Biochemist: The target is a STAS domain-containing protein from a Gammaproteobacteria bacterium, and the binder is a 76-residue minibinder.

Target sequence: MRRAEVAEPEPTRLRAAGPGSYLLEGRLVFGTAARLLAEGEAAFAGERGVVVDLSGVTRADSAGLALLLEWSLTARSAGREIRYRNLPAEITALATLAEVRTLLE

Starting binder: SEEEEDLTEEEKEERRRAKKEFALFLAVLSGPRALASGSPESKKERKRAIKLILKENGISEEEYEKALEAALEAAQ

Structure prediction before any mutation:
């Protein structure tokens, strides 16, 4: 038996990419969502506007969708704007199915 | 909408399941913050909101507690 699809583990993390700009990389799934939530809270603190680029996301599920919405809800409570770029098709499909697509806009 | 005749029972159920799963994970991500620092009133309001989310989406306390426990372990 062989694991032909195993490359280097993609690091799952949120990285600063410029003023108010972040790159979200890796897997947005149940096993990573709570950690990413905390990383975002620390990173976004004090920011007035945040753009998160998801072009580095390789997998996402419903926990990943919930992460993005929790970040958005927290930003609203703090008077902060948050925008998402390059939503993975998995996220778009899940948001449509759960009828929460507009909450990511 | 209930007026769309093209939705099968399977499609309606799939949407309901997706909404429930999303609601479950949203409540799971919010839960540790209800237990963290903050005023007693803020913690109380967050706990109420979580209970409402669970009720509105048919999520049992058992389902929520199992998911919360697993999420907390994954975060460590």

What is the site like?

Structural biologist: It is mostly helical. The target offers a hydrophobic surface that includes Phe30, Leu65, Ala66, Leu69 and Leu97, along with acidic Glu41, Glu70 and Glu99. The binder's helix 2 makes most of the contacts, while helix 4 lies against target Phe30. All the structures and binding changes here are computed predictions, not laboratory measurements.

Biochemist: Should I expect the binder mutations Glu21Tyr and Phe22Tyr together to leave binding intact, or change it?

Structural biologist: Change it for the worse, by the prediction. On helix 2, Glu21 hydrogen-bonds to target Ser62, and Phe22 sits among target Leu65, Ala66, Leu69, Ala98 and Val100. A hydroxyl may be unwelcome in that nonpolar patch, but the design has no reliable pose, and either mutation could be responsible. The starting binder remains the working design.

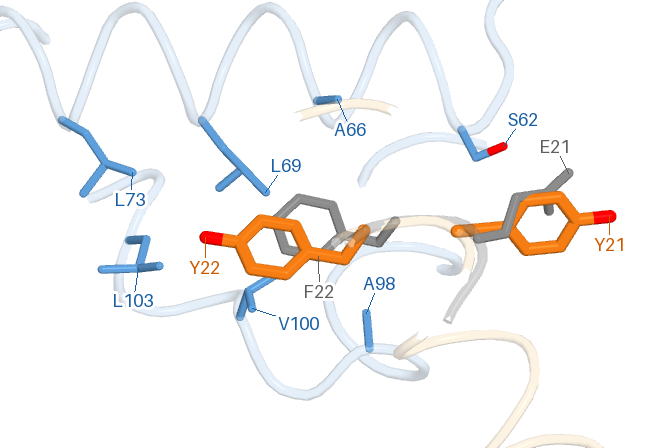
Glu21Tyr and Phe22Tyr near target Ser62, Leu69 and Val100, with old side chains gray, new ones orange and target residues blue. In every panel, a dashed line is a polar contact in that particular model; some don't hold up in repeat predictions, and the text doesn't count them.

Biochemist: Can you tell me whether Glu21Tyr with Leu29Glu improves affinity?

Structural biologist: No, predicted affinity drops. Binder Leu29 rests against target Ala33, Ala34, Ala66 and Leu67, where burying a charge would probably be costly. The new contacts are uncertain, though, and the change at position 21 may also contribute.

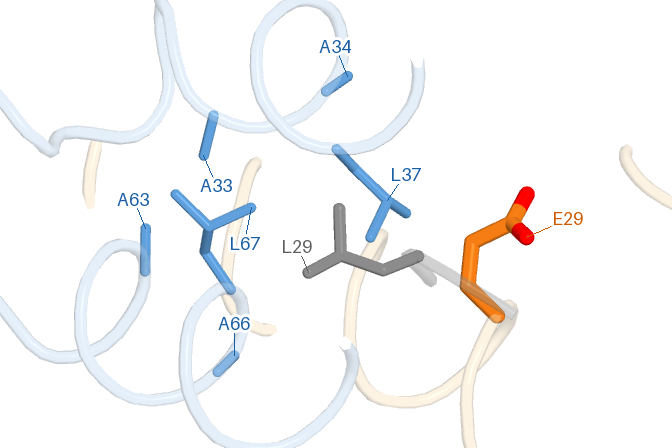
Leu29Glu beside target Ala33, Ala34, Ala66 and Leu67.

Biochemist: Could Lys19Tyr boost binding?

Structural biologist: No, it is expected to reduce it. Binder Lys19 lies along target Ala98 and Glu99, forming a salt bridge with the latter. The mutant cannot be placed with confidence, but losing that charge pair is a plausible cause.

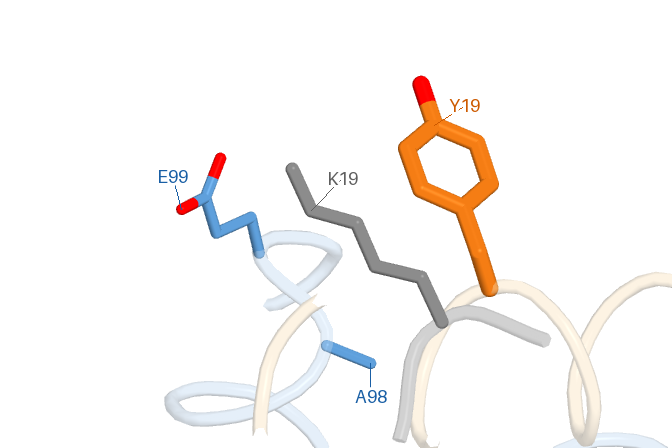
Lys19Tyr laid onto the earlier design's pose, by target Ala98 and Glu99.

Biochemist: Does Arg46Ala with Ala67Tyr sacrifice binding strength?

Structural biologist: No, predicted strength improves greatly. On helix 3, Arg46Ala gives up a salt bridge to target Glu70. On helix 4, Ala67 only grazes target Phe30, whereas tyrosine packs against it. Elsewhere, binder Arg33 and Ala75 gain packing on target Glu41 and Ala34, respectively, while binder Glu21 loses its packing on Ser62 and Ser30 its hydrogen bond to Glu70. The aromatic contact may explain the gain, but neither mutation appears alone. Both carry forward into the working design.

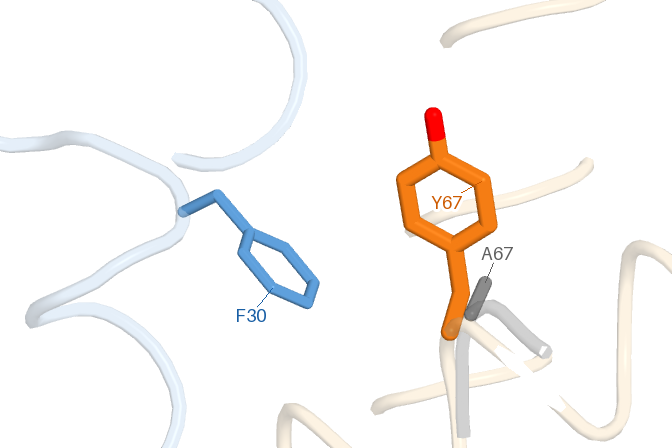
Ala67Tyr next to target Phe30.

Biochemist: Does binding survive Glu21Asp with Glu45Arg intact?

Structural biologist: No, modelled binding weakens sharply, leaving no dependable pose. Binder Glu21 hydrogen-bonds to target Ser62, and aspartate, one carbon shorter, may not reach. Binder Glu45 has no consistent target contact, but its charge reversal could still matter.

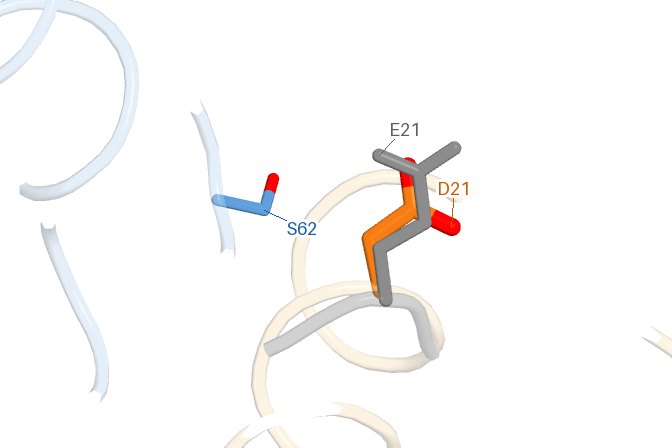
Glu21Asp next to target Ser62.

Biochemist: Does Arg15Lys disrupt association with the target?

Structural biologist: No, predicted association is about the same. Both side chains lean on target Leu97 and form a salt bridge with Glu99, which suggests that either long, positive residue serves. The working design keeps arginine.

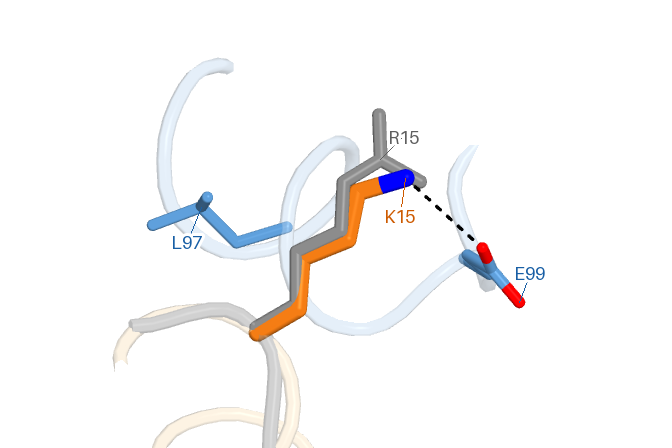
Arg15Lys with target Leu97 and Glu99.

Biochemist: Should I expect Ala18Ile with Phe25Asn to leave binding intact, or change it?

Structural biologist: The computed change is for the worse. Ile18 keeps alanine's contact with target Leu97 and adds Leu94. Asn25 still meets target Ser62 and Ala63, but loses the ring's contact with Phe30. Despite some new packing elsewhere, the binder also loses its Arg15 salt bridge, Glu21 hydrogen bond and Ala75 contact. Removing the ring may be the main cost, though the two mutations cannot be separated.

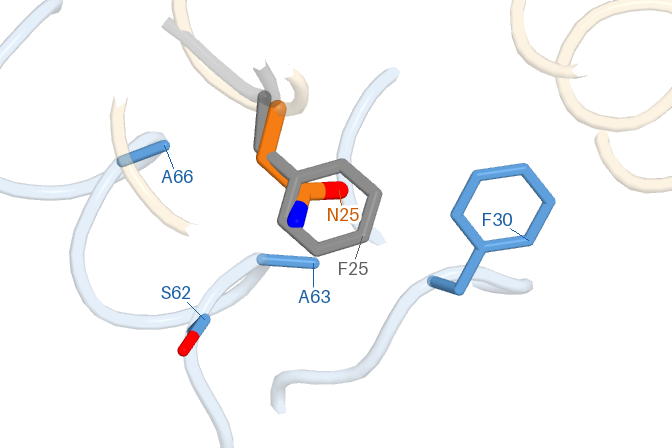
Phe25Asn among target Phe30, Ser62 and Ala63.

Biochemist: Does Leu26Met with Arg33His improve affinity?

Structural biologist: No, predicted affinity drops steeply. Binder Leu26 touches target Glu70, and methionine adds Ala66 and Leu69. Binder Arg33 has a salt bridge to target Glu41, which histidine replaces with a hydrogen bond. His33 also meets target Leu37, while binder Leu29 loses that contact. The missing charge pair may outweigh the added packing, although methionine could share the blame.

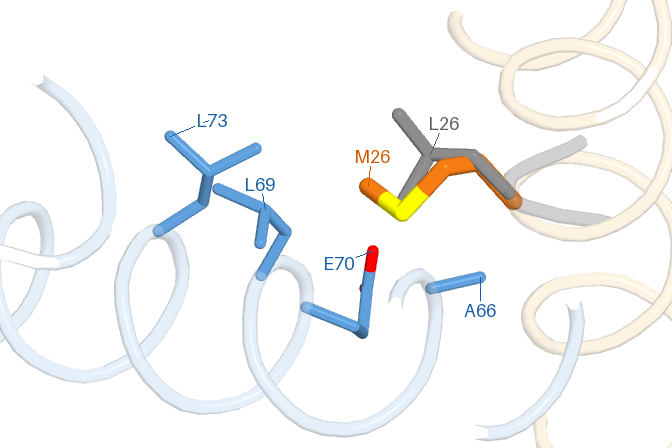
Leu26Met facing target Ala66, Leu69 and Glu70.

Biochemist: Could Ser30Ile boost binding?

Structural biologist: No, it is predicted to reduce it greatly. Binder Ser30 just brushes target Glu70 in the working design. A branched, nonpolar side chain might crowd that carboxylate, but there is no trustworthy pose to confirm it.

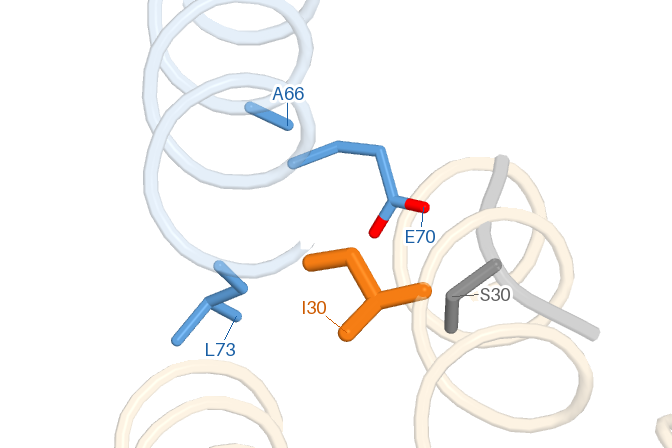
Ser30Ile near target Ala66, Glu70 and Leu73.

Biochemist: Does Phe22Leu sacrifice binding strength?

Structural biologist: No, computed strength is roughly preserved. Like phenylalanine, leucine contacts target Leu65, Ala66, Leu69 and Val100, while binder Leu26 shifts from target Glu70 to Ala66 and Leu69. This patch seems to need hydrophobic bulk without requiring a ring. The working design keeps Phe22.

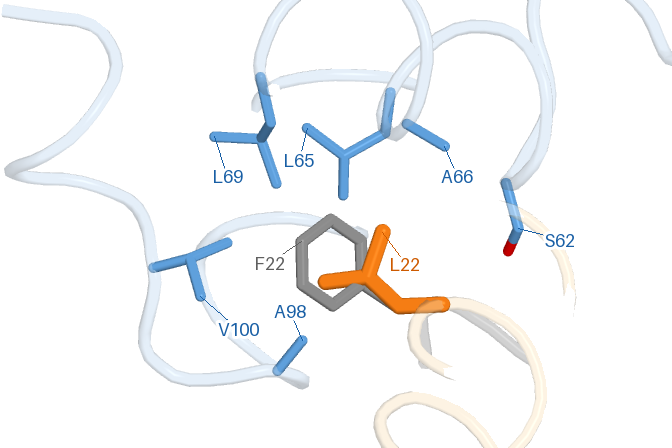
Phe22Leu among target Leu65, Ala66, Leu69 and Val100.

Biochemist: Does binding survive Phe22Ala with Arg33Gln intact?

Structural biologist: No, it weakens severely in the prediction, and the binder's placement becomes uncertain. Alanine would leave much of Phe22's hydrophobic patch uncovered, and neutral glutamine cannot replace the salt bridge to target Glu41. Either loss could account for it.

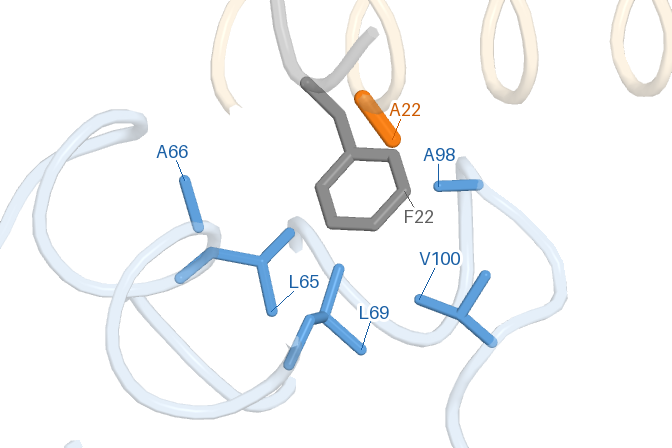
Phe22Ala opposite target Leu65, Leu69 and Val100.

Biochemist: Does Glu14Leu with Arg33Asn disrupt association?

Structural biologist: Yes, predicted association is badly disrupted. Binder Glu14 only skims target Leu97, whereas Arg33 both packs against and pairs with target Glu41. That makes the short, neutral asparagine a likely suspect, but the new contacts are unresolved and Leu14 cannot be cleared.

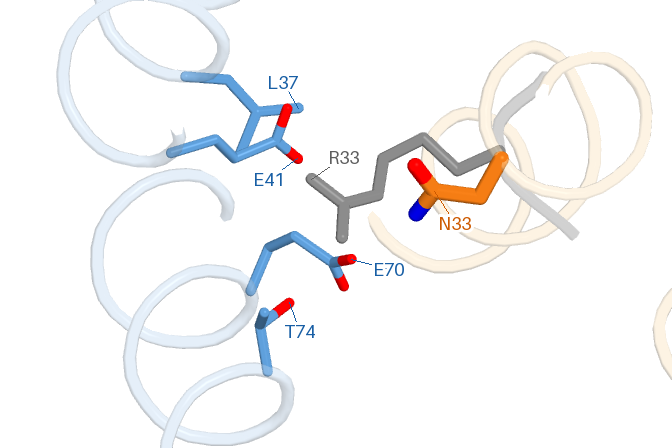
Arg33Asn laid onto the earlier design's pose, near target Leu37, Glu41, Glu70 and Thr74.

Biochemist: Should I expect Phe22Glu with Phe25Val to leave binding intact, or change it?

Structural biologist: Expect a large change for the worse, with no convincing pose. Glutamate would bring charge into the nonpolar patch around target Leu65, and valine may be too short to cover target Phe30, Ser62 and Ala63 as binder Phe25 does.

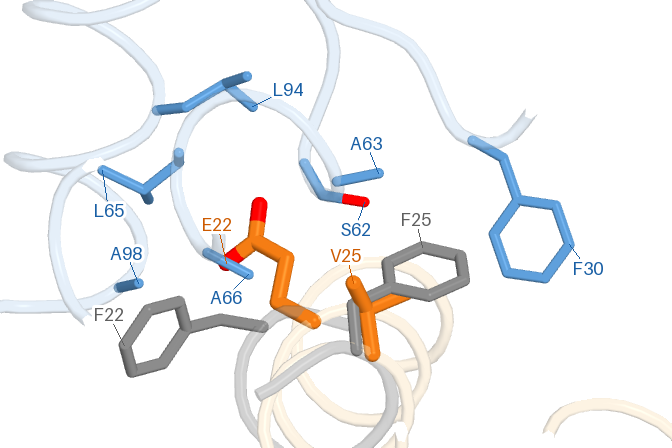
Phe22Glu and Phe25Val with target Phe30, Ser62, Ala63 and Leu65.

Biochemist: Can you tell me whether Ala75Trp improves affinity?

Structural biologist: No, modelled affinity falls a long way. On helix 4, Ala75 sits against target Ala34. Tryptophan keeps that contact and adds a hydrogen bond to the backbone of target Phe30, so the contacts don't explain the loss.

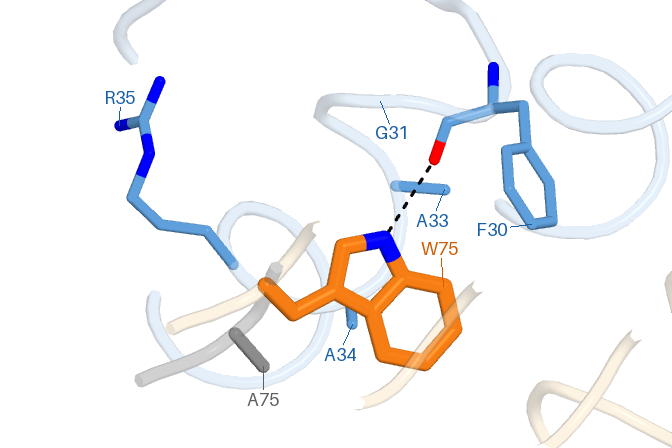
Ala75Trp beside target Phe30, Ala34 and Arg35.

Biochemist: Could Ala18Gly boost binding?

Structural biologist: No, a large reduction is predicted. The methyl of binder Ala18 rests on target Leu97. Glycine removes it and tends to destabilize helices, so both packing and helix 2 may suffer, though the mutant's pose is too uncertain to tell.

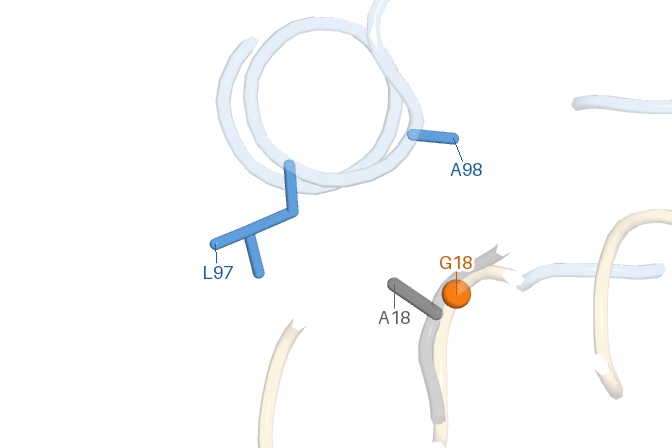
Ala18Gly laid onto the earlier design's pose, by target Leu97 and Ala98.

Biochemist: Does Pro32Ala sacrifice binding strength?

Structural biologist: No, predicted strength improves. Neither residue makes a lasting target contact, but binder Glu21 regains packing on target Ser62, Ser30 recovers its hydrogen bond to target Glu70, and Ala75 reaches target Arg35. Alanine restores the backbone amide hydrogen that proline lacks, which may let helix 2 settle better. The mutation joins the working design.

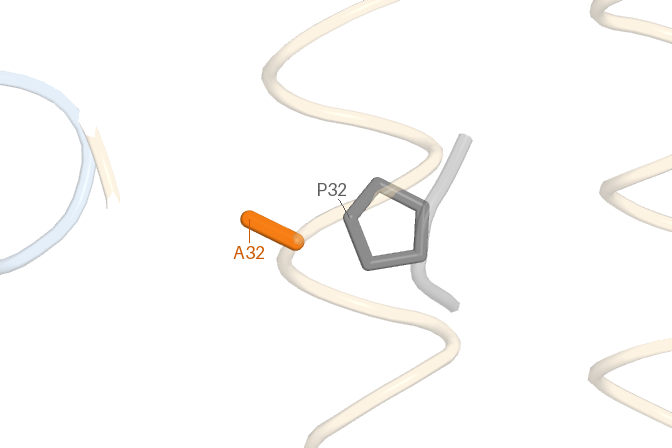
Pro32Ala, with no target residue close enough to be drawn.

Biochemist: Which design is best overall?

Structural biologist: The one carrying Pro32Ala, Arg46Ala and Ala67Tyr. It is predicted to bind far better than the starting binder, and its interface is modelled with confidence.

Final binder: SEEEEDLTEEEKEERRRAKKEFALFLAVLSGARALASGSPESKKEAKRAIKLILKENGISEEEYEKYLEAALEAAQ

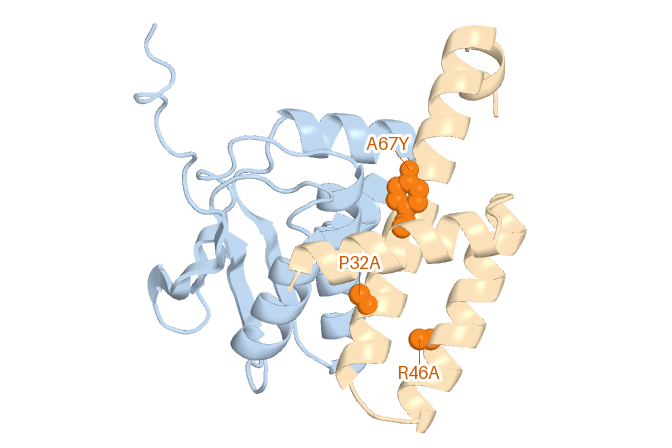
The whole final complex, with the target pale blue, the binder pale orange and the side chains changed by Pro32Ala, Arg46Ala and Ala67Tyr as orange spheres.

Biochemist: So what does this target want from a binder?

Structural biologist: The predictions favor a helix with a hydrophobic face: alanine at 18 against target Leu97, phenylalanine or leucine at 22 against target Leu65 and Leu69, and leucine at 29 by target Ala33 and Leu67. They also favor aromatic residues at binder positions 25 and 67 around target Phe30, though the evidence for 25, 29 and 67 comes from paired mutations.

Around that face, they favor positive side chains at 15 and 19 for target Glu99, glutamate at 21 for target Ser62, serine at 30 for target Glu70, and arginine at 33. In the final model, that arginine packs against target Glu41, pairs with Glu70 and hydrogen-bonds to Thr74. Positions 21 and 33 are likewise never changed alone. Alanine is preferred to proline at 32, and the Arg46 salt bridge is dispensable, at least alongside Tyr67.

The models argue against glycine at 18, tyrosine at 19, isoleucine at 30 and tryptophan at 75, and probably against charge on the hydrophobic face. Added contacts alone do not guarantee better predicted binding.